The target, a flavin reductase from Gammaproteobacteria: MSDKEQELSSALKQGMRYLASGVCIITAQMPDGERVAMTASSVTSVSDNPPSLLVCVNQQAKLDMALTHTDKFNVNILSRDQEDLSNNCARPSQGDSRFQSGNWVKDSNSDIYYLEDALAVFLCEKKKVVAHGTHNIYIGDIWKVHVSDGSSNILVYANGAYHYL

The starting design, an 88-residue minibinder: GLSPFQKEMKEFFEERYKEAKELYEKLIKEGGKLSKEELLKIKNKLDEIAQEFGEISQFLHPFIDSAKLLEFQKMYPNAKKILAELLK

In the starting model, the binder's first helix lay against target Asn87, Arg91 and Pro92, and its second against target Gln60 to Lys62. The following loop reached the target strands around Thr39 and Tyr157, while the third helix met the target's N-terminus. All structures and binding outcomes here are in silico predictions, with nothing measured.

## Trial 1: Positions 51, 54 and 55

Gln51Thr, Gly54Gln and Glu55Gln together were predicted to diminish binding sharply. Binder Glu55 had formed a salt bridge with target Arg98 and a hydrogen bond to the target's Lys62 backbone; neutral Gln55 made neither. Thr51 moved from target Lys62 to Gln60, and Gln54 only grazed the surface. Losing those polar anchors may have mattered.

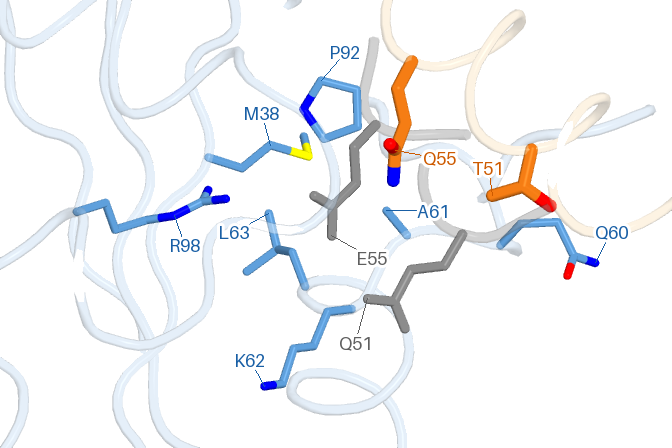
Glu55Gln and Gln51Thr near target Gln60, Lys62 and Arg98, with old side chains gray, new ones orange and target residues blue. Each close-up shows one of several predicted models, with close polar atoms joined by dashes; the text follows the consensus of the predictions, so the two can differ.

## Trial 2: Positions 8, 60 and 70

Predicted binding diminished with Glu8Arg, Leu60Met and Leu70Tyr. Reversing the charge at binder position 8 removed a salt bridge to target Arg91, and Met60 made only glancing contacts. Tyr70 hydrogen-bonded to target Glu5, but binder Lys74 lost its salt bridge to that residue. One hydrogen bond was probably poor compensation for two ion pairs.

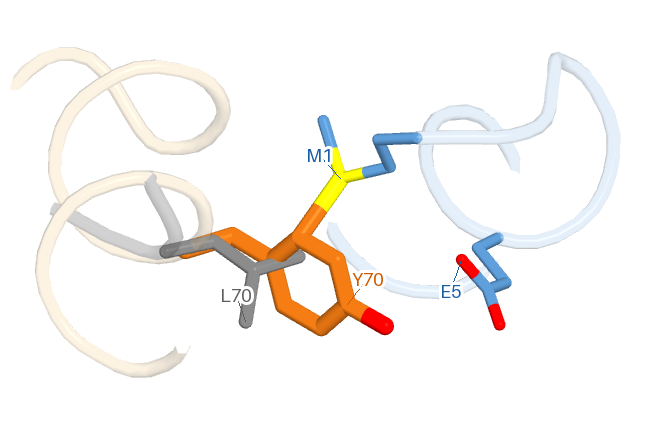
Leu70Tyr beside target Met1 and Glu5.

## Trial 3: Positions 5, 12 and 50

Phe5Ala, Phe12Ala and Ala50Gly greatly diminished predicted binding. Binder Phe5 had rested on target Asn87 and Arg91, Phe12 on target Pro92, and Ala50 on target Gln60. With all three trimmed, the binder could not be placed reliably, suggesting that this packing collectively helped seat it.

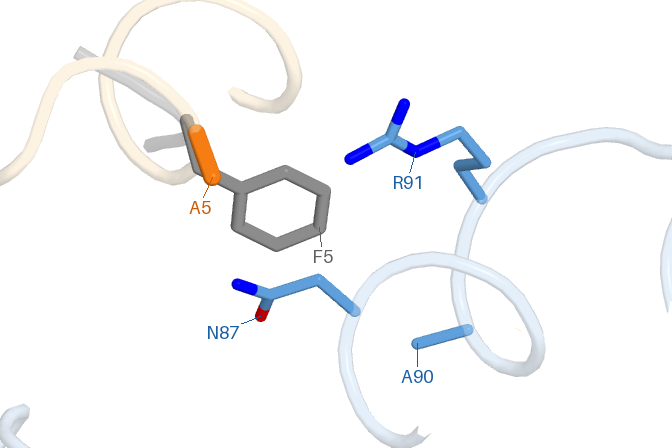
Phe5Ala near target Asn87, Ala90 and Arg91.

## Trial 4: Positions 51, 55 and 76

The combination of Gln51Met, Glu55Tyr and Tyr76Val was predicted to diminish binding. Binder Tyr55 spread across target Met38, Arg91 and Pro92 but gave up glutamate's hydrogen bond and salt bridge. Met51 traded target Lys62 for Ser93, and Val76 had no stable partner. Broader packing apparently did not offset the losses.

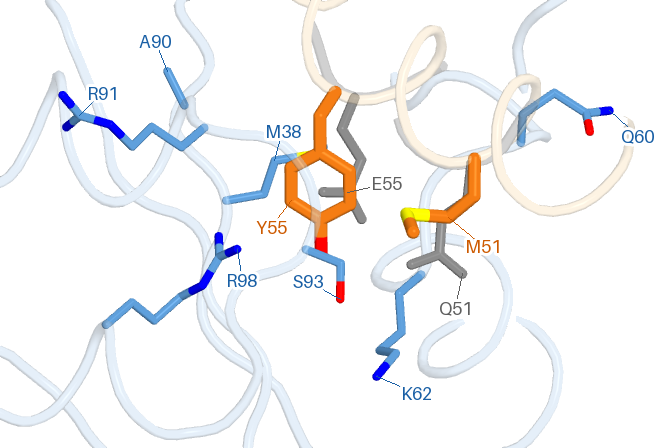
Glu55Tyr and Gln51Met among target Met38, Lys62, Ser93 and Arg98.

## Trial 5: Position 61

His61Phe was predicted to boost binding and entered the working design. The binder's histidine had made no lasting contact, whereas phenylalanine packed against target Ala90. A nonpolar ring plausibly suited that small hydrophobic side chain, enough to outweigh binder Gln58 losing its contact with target Met38 and two hydrogen bonds to the target backbone.

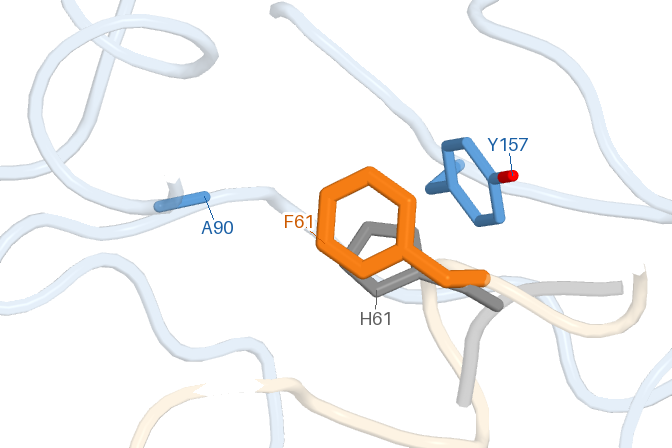
His61Phe beside target Ala90 and Tyr157.

## Trial 6: Positions 51 and 60

Gln51Asn with Leu60Phe diminished predicted binding. Binder Phe60 kept leucine's contacts with target Tyr157 and added target Val23, Thr39 and Tyr162. Asn51 exchanged packing on target Lys62 for a hydrogen bond to the target's Gln60 backbone. These mostly richer contacts did not explain the decline.

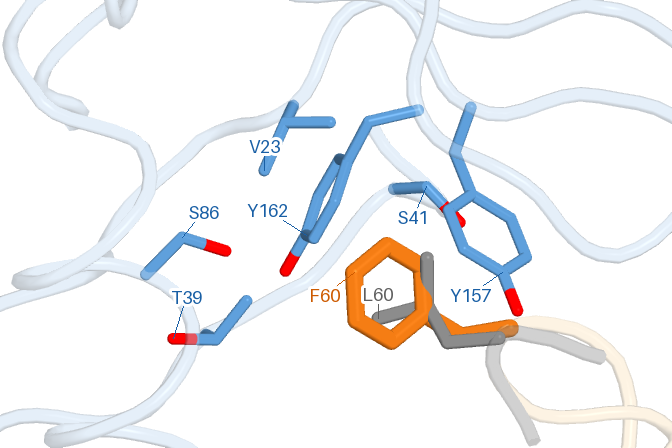
Leu60Phe among target Val23, Thr39, Tyr157 and Tyr162.

## Trial 7: Positions 51, 55 and 70

With Gln51His, Glu55Gln and Leu70Tyr, binding was predicted to diminish. Binder His51 left target Lys62 for the Gln60 backbone, and Gln55 abandoned target Lys62 and Arg98 for the backbones of Ala37 and Cys89. Tyr70 still touched target Met1, but binder Lys74 again lost its salt bridge to target Glu5. The missing charge pairs were a possible cause.

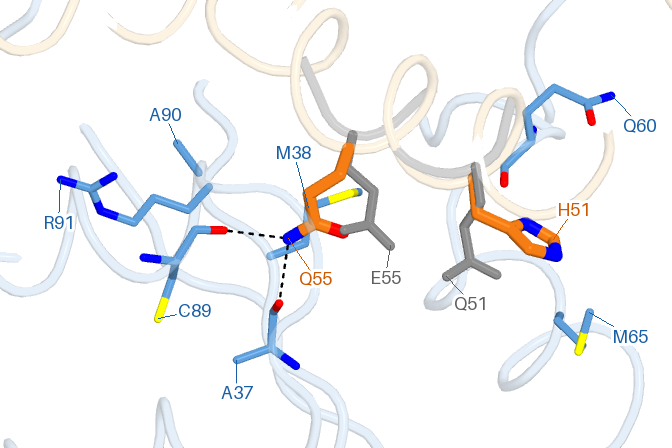
Glu55Gln and Gln51His near target Ala37, Met38, Gln60 and Cys89.

## Trial 8: Positions 55 and 57

Glu55Asp and Ser57Asp boosted predicted binding, and both were carried forward. Binder Asp55 kept the hydrogen bond to the target's Lys62 backbone but lost the Arg98 salt bridge, so that bridge appeared dispensable. Where Ser57 had no steady partner, Asp57 packed on target Ala40 and hydrogen-bonded to the Ser41 backbone, a natural role for a short carboxylate. Binder Phe61 also gained target Tyr157 and Tyr162.

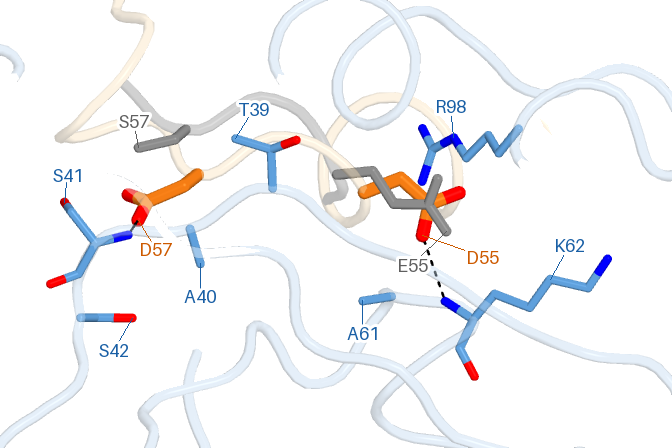
Glu55Asp and Ser57Asp with target Ala40, Ser41, Lys62 and Arg98.

## Trial 9: Positions 59 and 70

Predicted binding diminished steeply after Phe59Leu and Leu70Asn. Binder Phe59 by now lay against target Leu12, Lys13 and Met16, and leucine retained only Met16. Asn70 kept target Met1 but swapped packing on Glu5 for a hydrogen bond to Ser9. Binder Asp57 and Leu60 also lost target Ala40, so the cost may have spread beyond the edited sites.

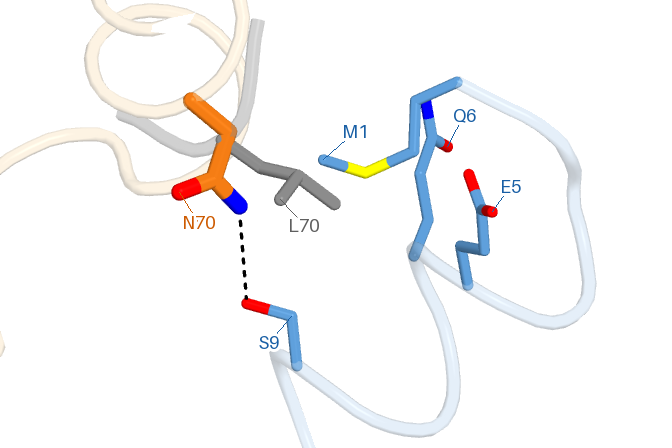
Leu70Asn beside target Met1, Glu5 and Ser9.

## Trial 10: Positions 51 and 55

Gln51Asn and Asp55Val were predicted to diminish binding greatly. Binder Val55 packed on target Met38, Ala61 and Pro92, but its side chain could not hydrogen-bond to the Lys62 backbone. Asn51 also left target Lys62 for Gln60. The whole binder shifted, and its Asp57 lost target Ala40 and Ser41, suggesting that the Lys62 contacts had helped position the loop.

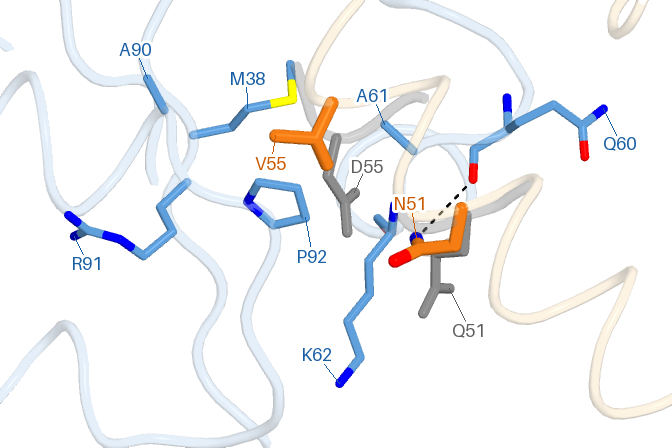
Asp55Val and Gln51Asn near target Met38, Gln60, Lys62 and Pro92.

## Trial 11: Position 57

The reversion Asp57Ser diminished predicted binding. Binder Ser57 contacted target Thr39 and Ala90 instead of Ala40 and Ser41, while binder Leu60 lost target Ala40 and Phe61 lost target Tyr157. This single edit showed that the aspartate contributed in its own right, perhaps by holding its hydrophobic neighbors in place.

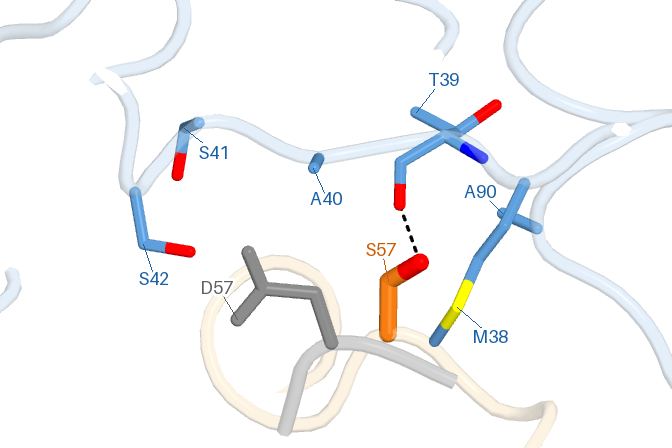
Asp57Ser among target Thr39, Ala40, Ser41 and Ala90.

## Trial 12: Positions 5, 57 and 60

Phe5Lys, Asp57Phe and Leu60Met were predicted to diminish binding by a wide margin. Binder Lys5 lost phenylalanine's hold on target Asn87 and Arg91, possibly repelled by the arginine. Phe57 packed on target Ala40 and Ser41 without aspartate's hydrogen bond to the latter. Met60 stayed on target Tyr157 and reached Tyr162, but left Thr39 to Ser41.

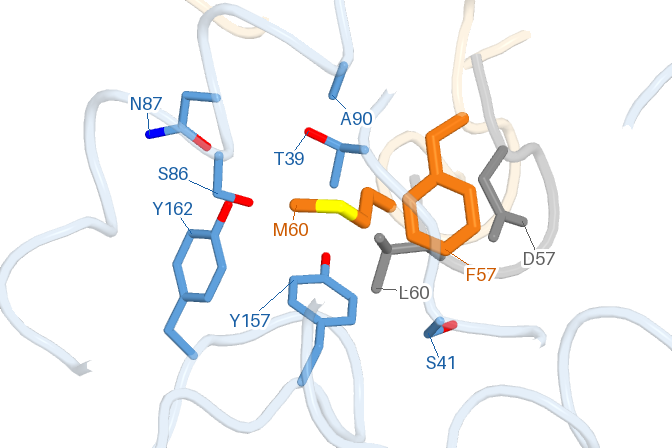
Leu60Met and Asp57Phe near target Thr39, Ser41, Ala90 and Tyr157.

## Trial 13: Positions 6, 12 and 59

Gln6Asn, Phe12Tyr and Phe59Asn were predicted to boost binding, and all joined the working design. Binder Asn6 kept a hydrogen bond to the target's Gly160 backbone but lost one to Tyr157, and Tyr12 stayed on target Pro92. Asn59 retained only target Met16, just as Leu59 had, so that reduced packing alone seemed not to decide the outcome. The gain may have come through binder Asp57, which added hydrogen bonds to target Ser42, though no single edit could be credited.

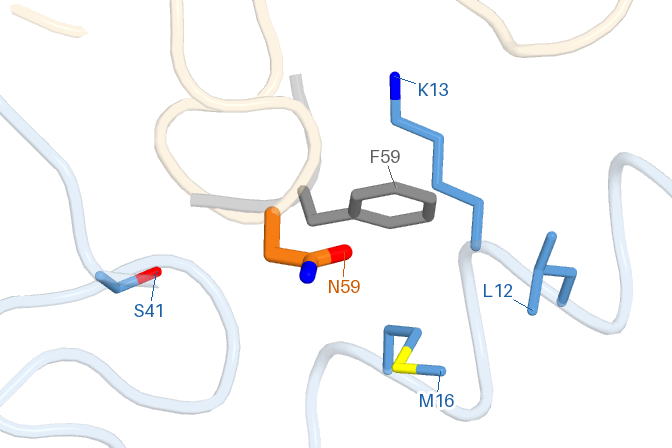
Phe59Asn beside target Leu12, Lys13, Met16 and Ser41.

## Trial 14: Position 9

Met9Tyr greatly diminished predicted binding. The binder's methionine had packed on target Ala90, whereas tyrosine hydrogen-bonded to its backbone. Binder Asn6, Phe13 and Ile56 lost target Gly160, Pro92 and Ala90, respectively. The rigid ring probably fitted less well than a flexible chain and disturbed its neighbors.

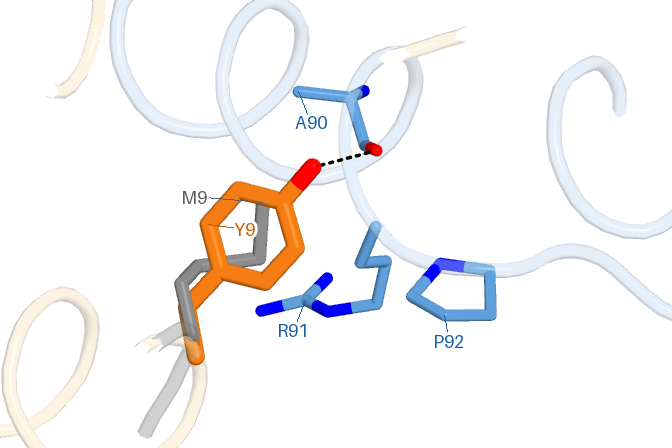
Met9Tyr against target Ala90, Arg91 and Pro92.

## Trial 15: Positions 5, 54 and 59

Under Phe5Tyr, Gly54Ser and Asn59Glu, predicted binding diminished heavily. Binder Tyr5 added a hydrogen bond to the target's Asn87 backbone, and Ser54 made one to target Asn58, where glycine had hardly touched. However, Glu59 only brushed target Met16, binder Met9 left target Ala90, and binder Asp57 lost a hydrogen bond to target Ser41. The new bonds may have come at the expense of the existing fit.

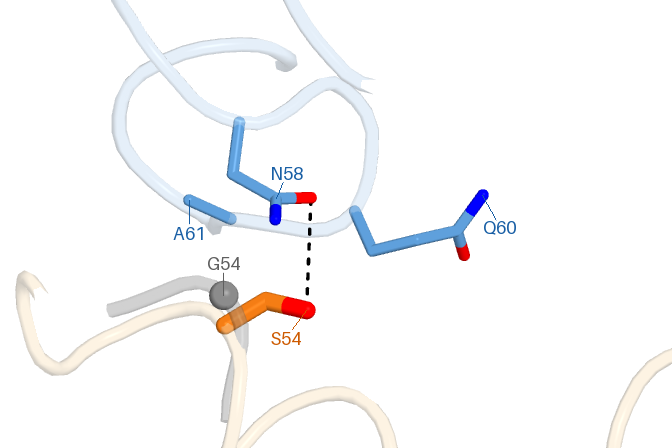
Gly54Ser beside target Asn58, Gln60 and Ala61.

## Trial 16: Positions 55, 57 and 73

Asp55Glu, Asp57Glu and Gln73Glu were predicted to diminish binding severely. Binder Glu55 regained the salt bridge to target Arg98, but Glu57 left target Ala40 to Ser42 for Asn58 and His135. Glu73 loosened its contact with target Thr134. The restored ion pair apparently could not make up for the losses.

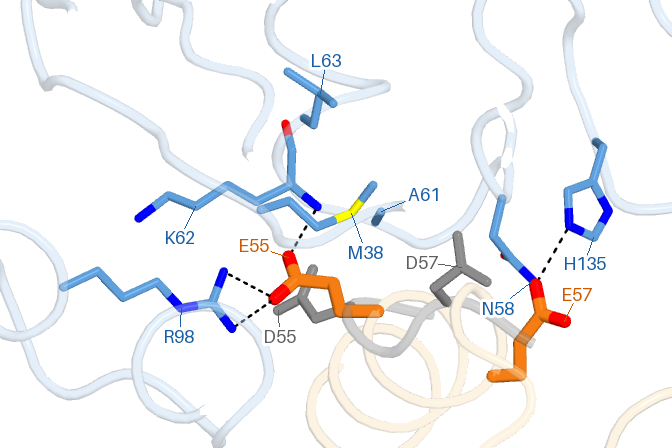
Asp57Glu and Asp55Glu near target Asn58, Lys62, Arg98 and His135, with the old binder laid onto the new pose.

## Trial 17: Position 60

Leu60Met left predicted binding essentially unchanged, and the working design kept leucine. Binder Met60 preserved the packing on target Thr39, Ala40, Ser41 and Tyr157 and added Val23, while a few contacts elsewhere lapsed. Either aliphatic chain seemed to fit, hinting that the companion edits drove the declines in trials 2 and 12.

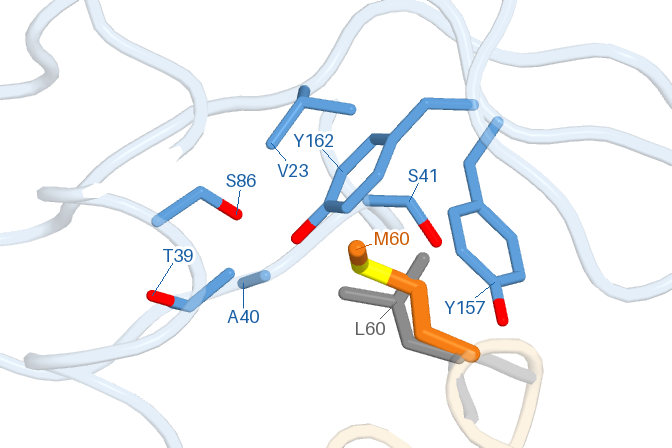
Leu60Met among target Val23, Thr39, Ala40, Ser41 and Tyr157.

## Trial 18: Position 57

Asp57Glu was predicted to diminish binding sharply. As in trial 16, the binder's glutamate bonded to target Asn58 and His135, forfeiting the network at Ser41 and Ser42. Binder Met9 and Ile56 also slid from target Ala90 to Pro92. With charge unchanged, one extra methylene was enough, pointing to a strict limit on length.

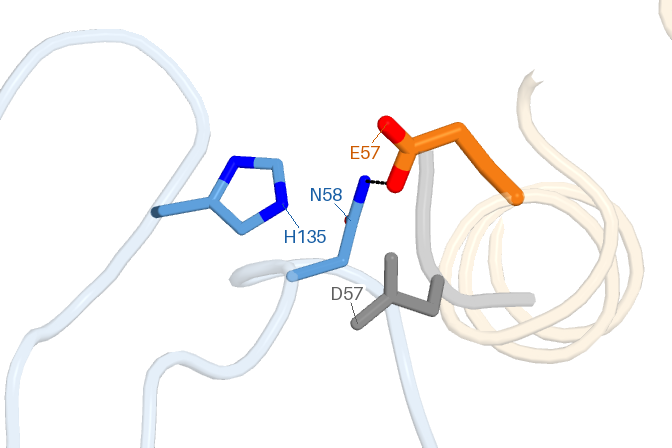
Asp57Glu near target Asn58 and His135, with the old binder laid onto the new pose.

## The best design

The working design from trial 13 was the best overall, carrying Gln6Asn, Phe12Tyr, Glu55Asp, Ser57Asp, Phe59Asn and His61Phe. It was predicted to bind far better than the start, with a confidently modelled interface.

Its sequence: GLSPFNKEMKEYFEERYKEAKELYEKLIKEGGKLSKEELLKIKNKLDEIAQEFGDIDQNLFPFIDSAKLLEFQKMYPNAKKILAELLK

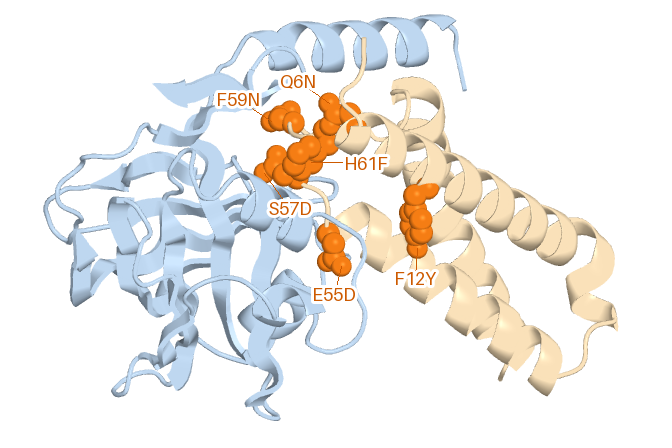
The final complex, with the target pale blue, the binder pale orange and side chains that differ from the start as orange spheres.

## What this target wants

The predictions favor a binder loop combining precise hydrogen bonds with hydrophobic packing. Single edits gave the firmest evidence: aspartate at binder position 57 for target Ser41 and Ser42, leucine or methionine at 60 over target Thr39 and Tyr157, and phenylalanine at 61 against target Ala90 and the nearby tyrosines. In the first helix, they favor methionine over tyrosine at 9.

Grouped edits more tentatively support binder Gln51 and an acid at 55 for target Lys62, and aromatic rings at 5 and 12 for target Arg91 and Pro92. They also favor keeping binder Glu8 paired with target Arg91, and binder Lys74 with target Glu5.

The predictions argue against replacing binder Asp57 with serine or glutamate, stripping the first helix of its rings, or neutralizing position 55. Extra contacts were no guarantee of better predicted binding, especially when established ones gave way.